Edits to a nanobody against an Ada metal-binding domain protein

The starting design is a nanobody (VHH) of 123 residues, modelled with all three of its CDR loops against a bacterial Ada DNA repair metal-binding domain-containing protein. Every structure and outcome here is a computed prediction, and none has been tested by experiment.

Target sequence: MWKLLDAQGEPSLSREPGRLGGHRRSKVYGRLDCPAALLALSKGGYRQHRVFFIDEPTAISAGFRPCGRCMVAEYRQWNSENRKQETECSSYHH

Starting design: EVQLVESGGGVVQPGRSLRLSCAASGFRLKHFSTHWVRQAPGKGLEWIGNIYPAGETDYNPSLKSLVTISRDDSTNTLYLQMNSLRAEDTAIYYCARAGDGDPEEGPPGLAYWGKGTLVTVSS

The two are predicted to dock like this:
Amino acid sequence: MWKLLDAQGEPSLSREPGRLGGHRRSKVYGRLDCPAALLALSKGGYRQHRVFFIDEPTAISAGFRPCGRCMVAEYRQWNSENRKQETECSSYHH
Amino acid sequence: EVQLVESGGGVVQPGRSLRLSCAASGFRLKHFSTHWVRQAPGKGLEWIGNIYPAGETDYNPSLKSLVTISRDDSTNTLYLQMNSLRAEDTAIYYCARAGDGDPEEGPPGLAYWGKGTLVTVSS
Repeated sequence: MWKLLDAQGEPSLSREPGRLGGHRRSKVYGRLDCPAALLALSKGGYRQHRVFFIDEPTAISAGFRPCGRCMVAEYRQWNSENRKQETECSSYHH
Repeated sequence: EVQLVESGGGVVQPGRSLRLSCAASGFRLKHFSTHWVRQAPGKGLEWIGNIYPAGETDYNPSLKSLVTISRDDSTNTLYLQMNSLRAEDTAIYYCARAGDGDPEEGPPGLAYWGKGTLVTVSS
């Protein structure tokens, strides 16, 4: 059994290993072999907050954003949607 | 465009408290780790602490009892509360945001910086 986070960000036991990794404090998810995550793990402190997800929809539902270095396309889409929401709120006051 | 604008600096008497603000635009504080860093005259950068998207904070151990970092997500503003100020706390105070990838702590991983606000602790 593997420890993953579910769509609510709560611990869950799974018969399948996670396909994505994340960092609980920063709320960022990415590939298991992400170079930035591997570098952070080598420094020691990152490991204590490492979490895992079965898939991207689960990570997104749990409130995580894609890594801008190893999931560039997903990050660009996320960032574009986040800026649209911000812009729409700002234009309300025009 | 990502912008960070510090305010609240000025001249303050020793022993007093001061709260600095950092107005963020172009991103939401709840999505990126943000940090306070200072530079005293003639010295290098000194990391003060950070706040994570999850709301937890980490502090420089030598400053932990004197500072508190918080944020207000409704105004997208980061705060640094400083207590019992001393002459050695005279510095330019910067707020800074982490880059787009996985988190790295400390100054090398900080991609966006404000221009800073000067705090002078003097009689």

Residues are numbered sequentially along each chain, not by an antibody scheme. In the binder's CDR1, His31 and Phe32 lie against target Arg65 and Trp78. CDR2 gathers around the target stretch from Arg24 to Lys27, with binder Glu56 and Asp58 both forming salt bridges to Arg25. In CDR3, Asp100 hydrogen-bonds to target Arg65, Gly68 and Tyr75, while binder Asp102 and Pro103 sit beside target Tyr46. Each round edits the best design so far, called the parent sequence, and is compared with it.

Round 1. What does G26E do in CDR1, where the glycine only grazes target Arg83 and Glu86? Result: The edit is favored by the calculation and enters the parent sequence. Glu26 forms a salt bridge with target Arg83, and nearby, binder Arg28 gains contact with target Gln85 and binder His31 with target Asn82. The new charge pair probably helps hold CDR1 against this part of the target.

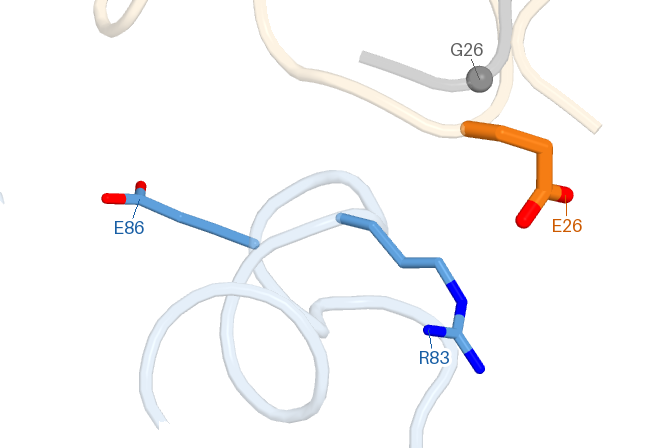
G26E, with the old residue in gray, the new side chain in orange and target Arg83 and Glu86 in blue. The close-ups each come from a single predicted structure, whose polar contacts are dashed; only those that persist from model to model count as bonds in the text.

Round 2. Binder Tyr52 in CDR2 rests against target Arg25, so what follows from Y52E? Result: This edit is computed to be unfavorable, and the parent sequence stays. The variant has no reliably predicted placement on the target, so its contacts cannot be read. An acid beside an arginine looks attractive, but the flat tyrosine ring may give the arginine a surface to lie on that glutamate cannot supply.

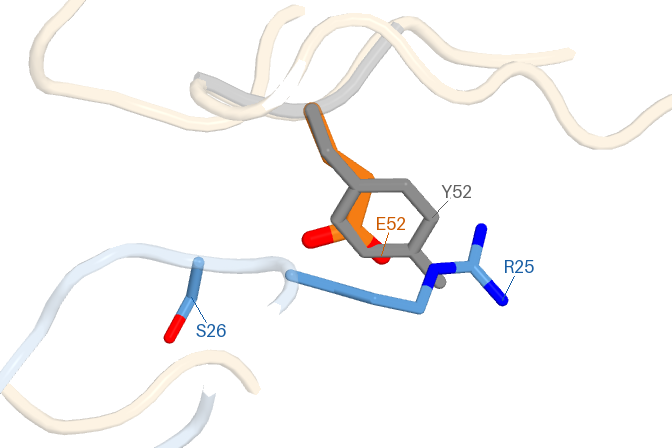
Y52E, shown with target Arg25 and Ser26.

Round 3. How does F32D fare in CDR1, where the phenylalanine nestles among target Arg65, Tyr75 and Trp78? Result: It is strongly disfavored by the calculation and is dropped. No dependable model of the complex emerges. A likely reason is that a short, charged side chain cannot replace a ring among aromatic neighbors and is costly to shield from water, even with an arginine close by.

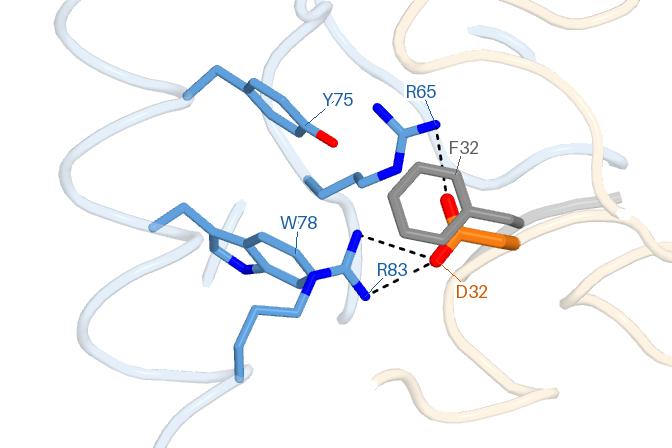
F32D, shown with target Arg65, Tyr75, Trp78 and Arg83.

Round 4. Glu56 in CDR2 forms salt bridges with target Arg24 and Arg25. What happens when E56D shortens it? Result: The calculation is essentially indifferent, and the parent sequence keeps Glu56. Asp56 still touches target Arg25 and pairs with its charge, but the bridge to Arg24 is gone. This suggests that the Arg24 bridge adds little and that either acid serves Arg25.

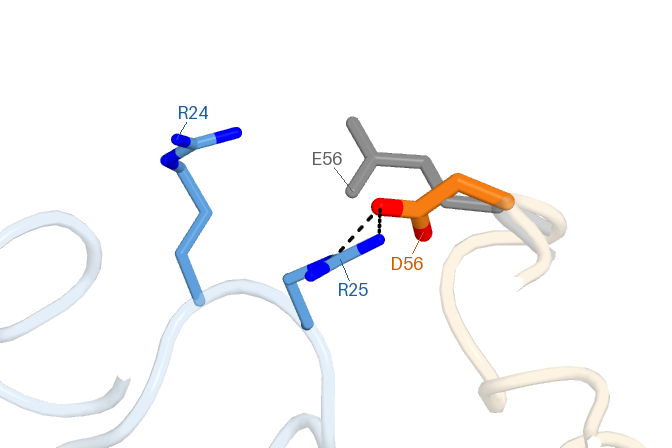
E56D, shown with target Arg24 and Arg25.

Round 5. What comes of E26G together with A54G, when binder Glu26 pairs with target Arg83 and binder Ala54 touches target Arg25 and shares a backbone hydrogen bond with it? Result: The pair is disfavored by the calculation and is not kept. The binder's position becomes uncertain. Undoing the edit from round 1 could account for the decline, and a glycine might also loosen CDR2, but this round cannot separate the two effects.

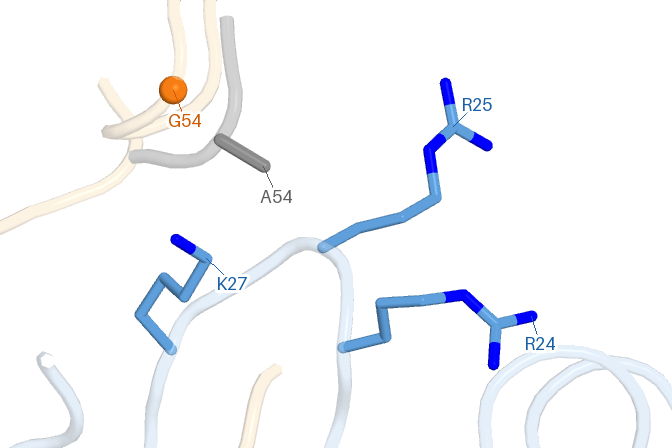
A54G, shown with target Arg24, Arg25 and Lys27.

Round 6. Phe27 in CDR1 makes a backbone hydrogen bond with target Arg83, and Glu104 in CDR3 touches target Ala40. What is the effect of F27W with E104Q? Result: Together they are computed to be about neutral, so the parent sequence stands. Gln104 keeps the contact with target Ala40, reaches Tyr46 and hydrogen-bonds to His23. Binder Trp27, however, has no lasting contact, and binder Arg28 lets go of target Gln85. A gain in one loop may offset a loss in the other, or neither may matter much.

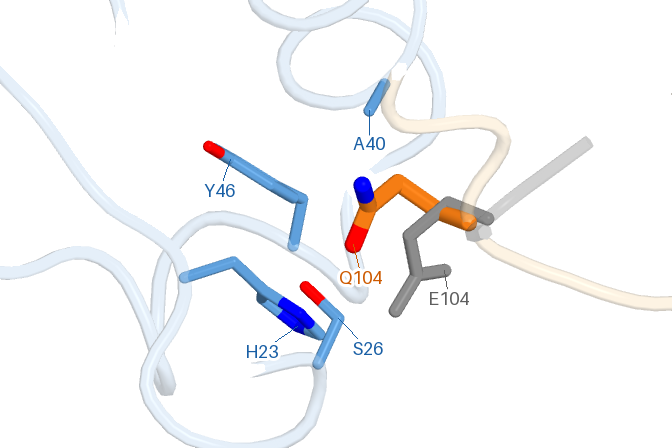
E104Q, shown with target His23, Ser26, Ala40 and Tyr46.

Round 7. What does F32L do to the CDR1 site where phenylalanine meets target Arg65, Tyr75 and Trp78? Result: The edit is computed to be highly unfavorable, and Phe32 remains. The variant cannot be placed on the target with any certainty. Since leucine and aspartate both fare badly, hydrophobic character alone seems insufficient, and the site probably needs the size and flat face of an aromatic ring.

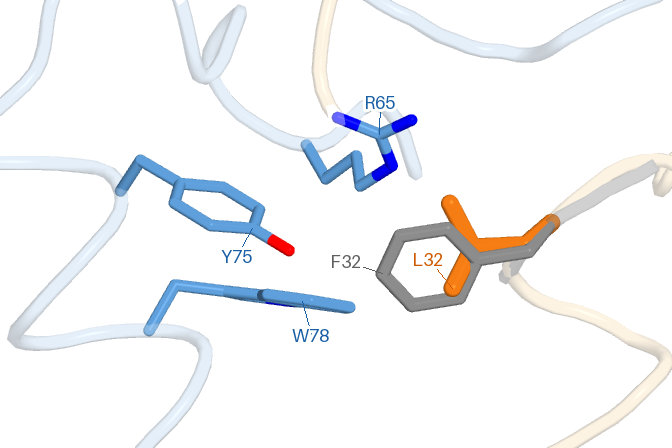
F32L, shown with target Arg65, Tyr75 and Trp78.

Round 8. In CDR3, Asp102 touches and hydrogen-bonds to target Tyr46, while binder Glu105 has no consistent partner. How do D102L and E105Q fare together? Result: They are neither favored nor disfavored by the calculation, and neither is carried forward. Leu102 trades the target's Tyr46 for its Val28, and binder Gln105 stays unengaged. A modest hydrophobic contact may roughly repay the lost hydrogen bond.

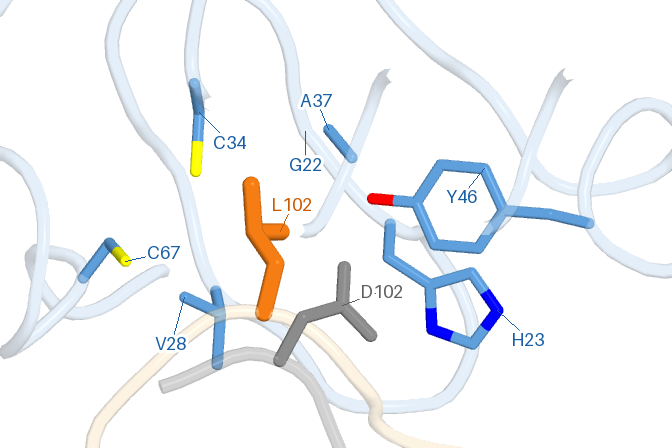
D102L, shown with target residues including His23, Val28, Cys34, Tyr46 and Cys67.

Round 9. What about D102F alone, which replaces the same aspartate beside target Tyr46? Result: This edit is computed to be favorable and joins the parent sequence. Phe102 settles into a pocket lined by target Gly22, His23, Val28, Tyr29, Gly30, Cys34, Ala37, Tyr46 and Cys67, and binder Pro103 gains contact with target His23. The ring appears to fill a largely nonpolar hollow that aspartate and leucine engage only in part.

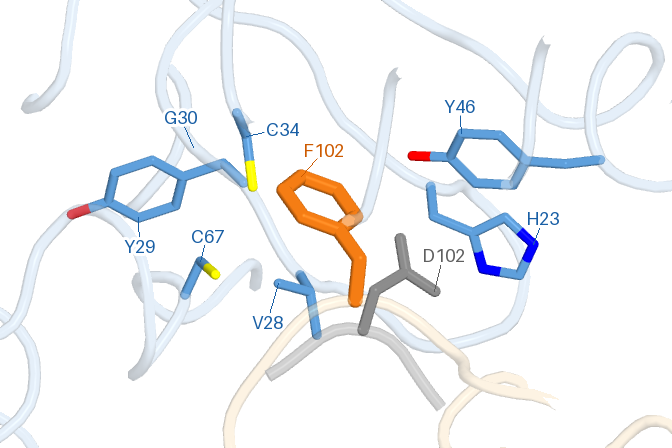
D102F, shown with target His23, Val28, Tyr29, Gly30, Cys34, Tyr46 and Cys67.

Round 10. Binder Arg28 in CDR1 lies along target Lys84 and Gln85. Where does R28T lead? Result: It is disfavored by the calculation, so the arginine is retained. Thr28 only brushes target Glu86, and binder Phe27 loses its backbone hydrogen bond with target Arg83, although binder His31 gains a hydrogen bond to target Asn82. The long arginine side chain may help keep this target loop alongside CDR1 in a way that threonine cannot.

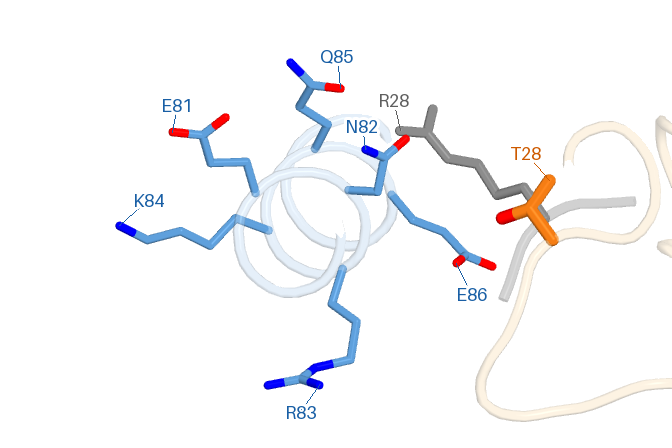
R28T, shown with the target stretch from Glu81 to Glu86.

Round 11. What do A54N and P107I do, given that Ala54 in CDR2 touches target Arg25 and bonds to its backbone, while Pro107 in CDR3 has no regular contact with the target? Result: The combination is favored by the calculation, and both edits pass into the parent sequence. Asn54 preserves the interactions with target Arg25 and also reaches Lys27, whereas binder Ile107 remains without a stable partner. The added contact may help, as may a change in CDR3 shape on removing a proline, but neither edit can be credited alone.

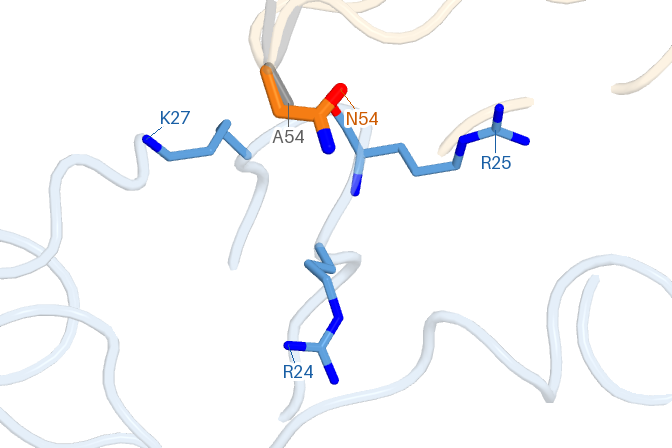
A54N, shown with target Arg24, Arg25 and Lys27.

Round 12. Asp58 in CDR2 forms a salt bridge with target Arg25. How does the design respond to D58W? Result: The edit is computed to be very unfavorable and is discarded. Trp58 finds no persistent contact with the target. The lost charge pair is the likely cost, perhaps compounded by a bulky ring that gains nothing in return.

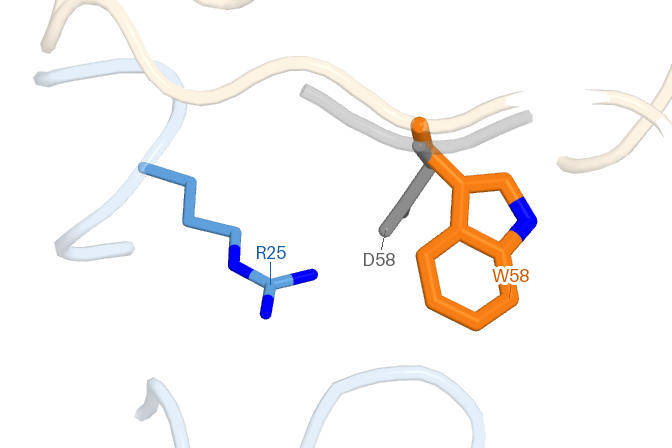
D58W, shown with target Arg25.

Round 13. What happens with E56Q, at a glutamate that in the current parent sequence leans on target Arg25 and forms a salt bridge with it? Result: The amide is disfavored by the calculation, and Glu56 stays. Gln56 still lies against target Arg25, but a hydrogen bond replaces the salt bridge. Because the shorter aspartate is tolerated in round 4, charge seems to matter more here than length.

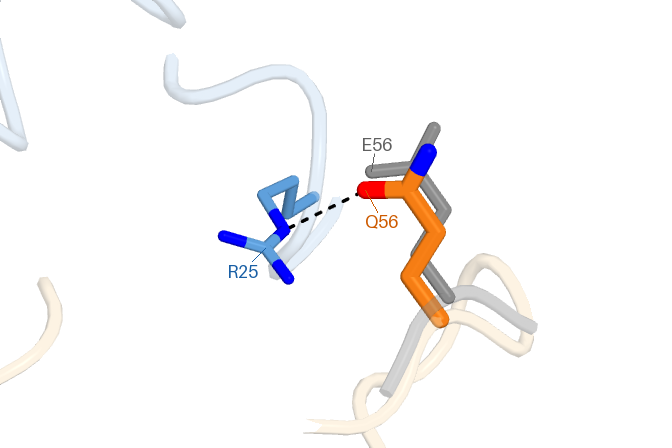
E56Q, shown with target Arg25.

Round 14. In CDR2, Pro53 sits against target Ser26 and Lys27, and binder Thr57 makes only glancing contact with target Arg25. What is the outcome of P53W with T57D? Result: The pair is strongly disfavored by the calculation, leaving the parent sequence unchanged. Trp53 keeps the proline's neighbors and hydrogen-bonds to the backbone of target Arg25, while binder Asp57 holds no contact. Binder Asn54 loses both its backbone bond and its packing with target Arg25, and binder Phe32 parts from target Tyr75. CDR2 appears to shift, though either edit could be responsible.

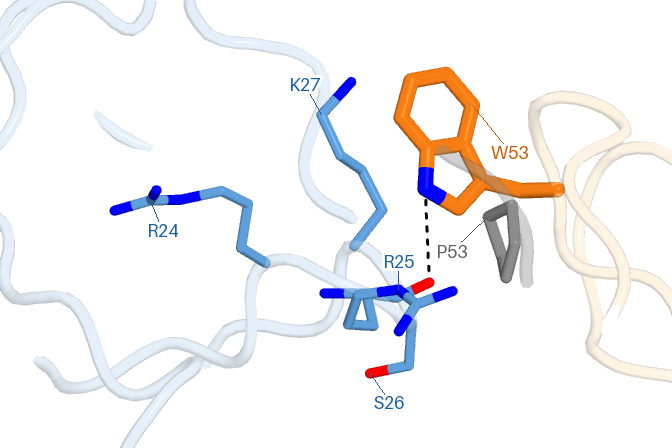
P53W, shown with target Arg24, Arg25, Ser26 and Lys27.

Round 15. How does P53I fare as a single edit to that proline beside target Ser26 and Lys27? Result: It is computed to be unfavorable and is set aside. Ile53 touches the same residues, and binder Tyr52 gains a hydrogen bond to target Arg25. Yet binder Asn54 again loses its hold on that arginine, and binder His31 loses its backbone hydrogen bond to target Arg65. Both variants lacking the proline disturb Asn54, which suggests that its rigid ring sets the shape of the loop.

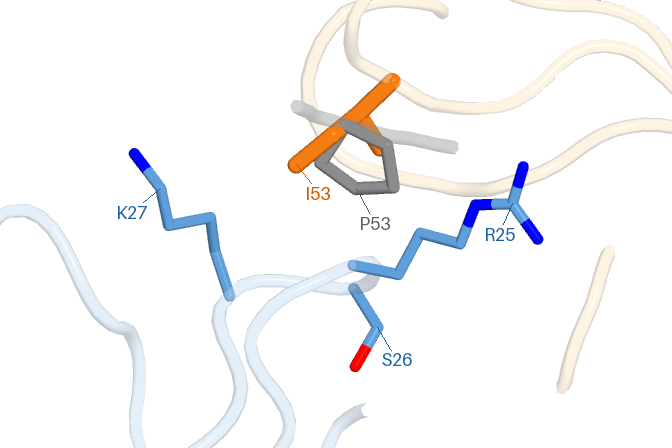
P53I, shown with target Arg25, Ser26 and Lys27.

Round 16. What does D58E do by lengthening the binder aspartate that pairs with target Arg25? Result: The edit is computed to make little difference, and the parent sequence keeps Asp58. Glu58 maintains the salt bridge, while binder Pro103 loses contact with target Tyr46 at no evident cost. Set beside round 12, this suggests that the position needs an acid and accepts either length.

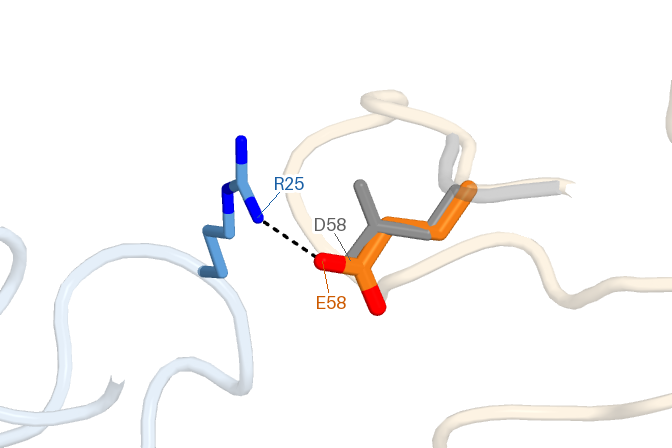
D58E, shown with target Arg25.

The best design overall is the parent sequence from round 11, which carries G26E, A54N, D102F and P107I. It is strongly favored by the calculation over the starting design, and its interface is predicted with confidence.

Final design: EVQLVESGGGVVQPGRSLRLSCAASEFRLKHFSTHWVRQAPGKGLEWIGNIYPNGETDYNPSLKSLVTISRDDSTNTLYLQMNSLRAEDTAIYYCARAGDGFPEEGIPGLAYWGKGTLVTVSS

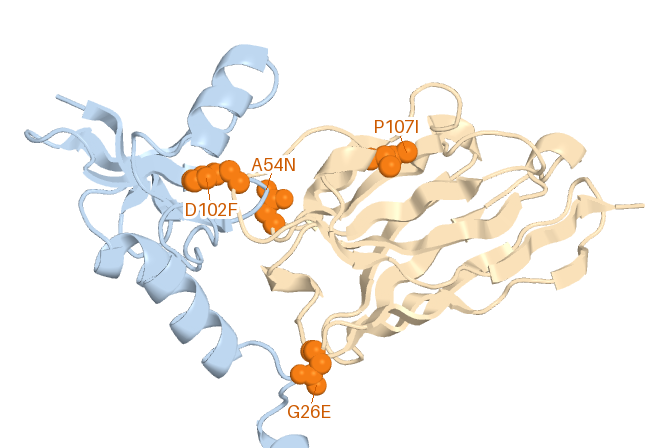
The whole final complex, with the target in pale blue, the binder in pale orange and the side chains that differ from the start as orange spheres.

What does this target want from a binder? The predictions favor acidic side chains facing its arginines. Binder positions 56 and 58 pair with target Arg25, and each accepts aspartate or glutamate. A glutamate at binder position 26 pairs with target Arg83 and, in the final model, with Lys84 as well. The predictions also favor aromatic rings: binder Phe32 against target Arg65, Tyr75 and Trp78, binder Phe102 in the pocket around target Val28, Cys34 and Tyr46, and binder Tyr52 against target Arg25.

Backbone hydrogen bonds complete the modelled interface, joining binder Phe27 to target Arg83, binder Asn54 to target Arg25, and binder His31 and Asp100 to the target's Arg65 region. Proline at binder position 53 and a long side chain such as arginine at 28 appear to support some of these bonds, while Asn54 and Ile107 are favored as a pair and are not tested apart. The calculation argues against replacing the ring at binder position 32 with leucine or aspartate, trading the ring at 52 for glutamate, removing the charge at 56 or 58, shortening Arg28 to threonine, or putting a bulkier residue in place of Pro53.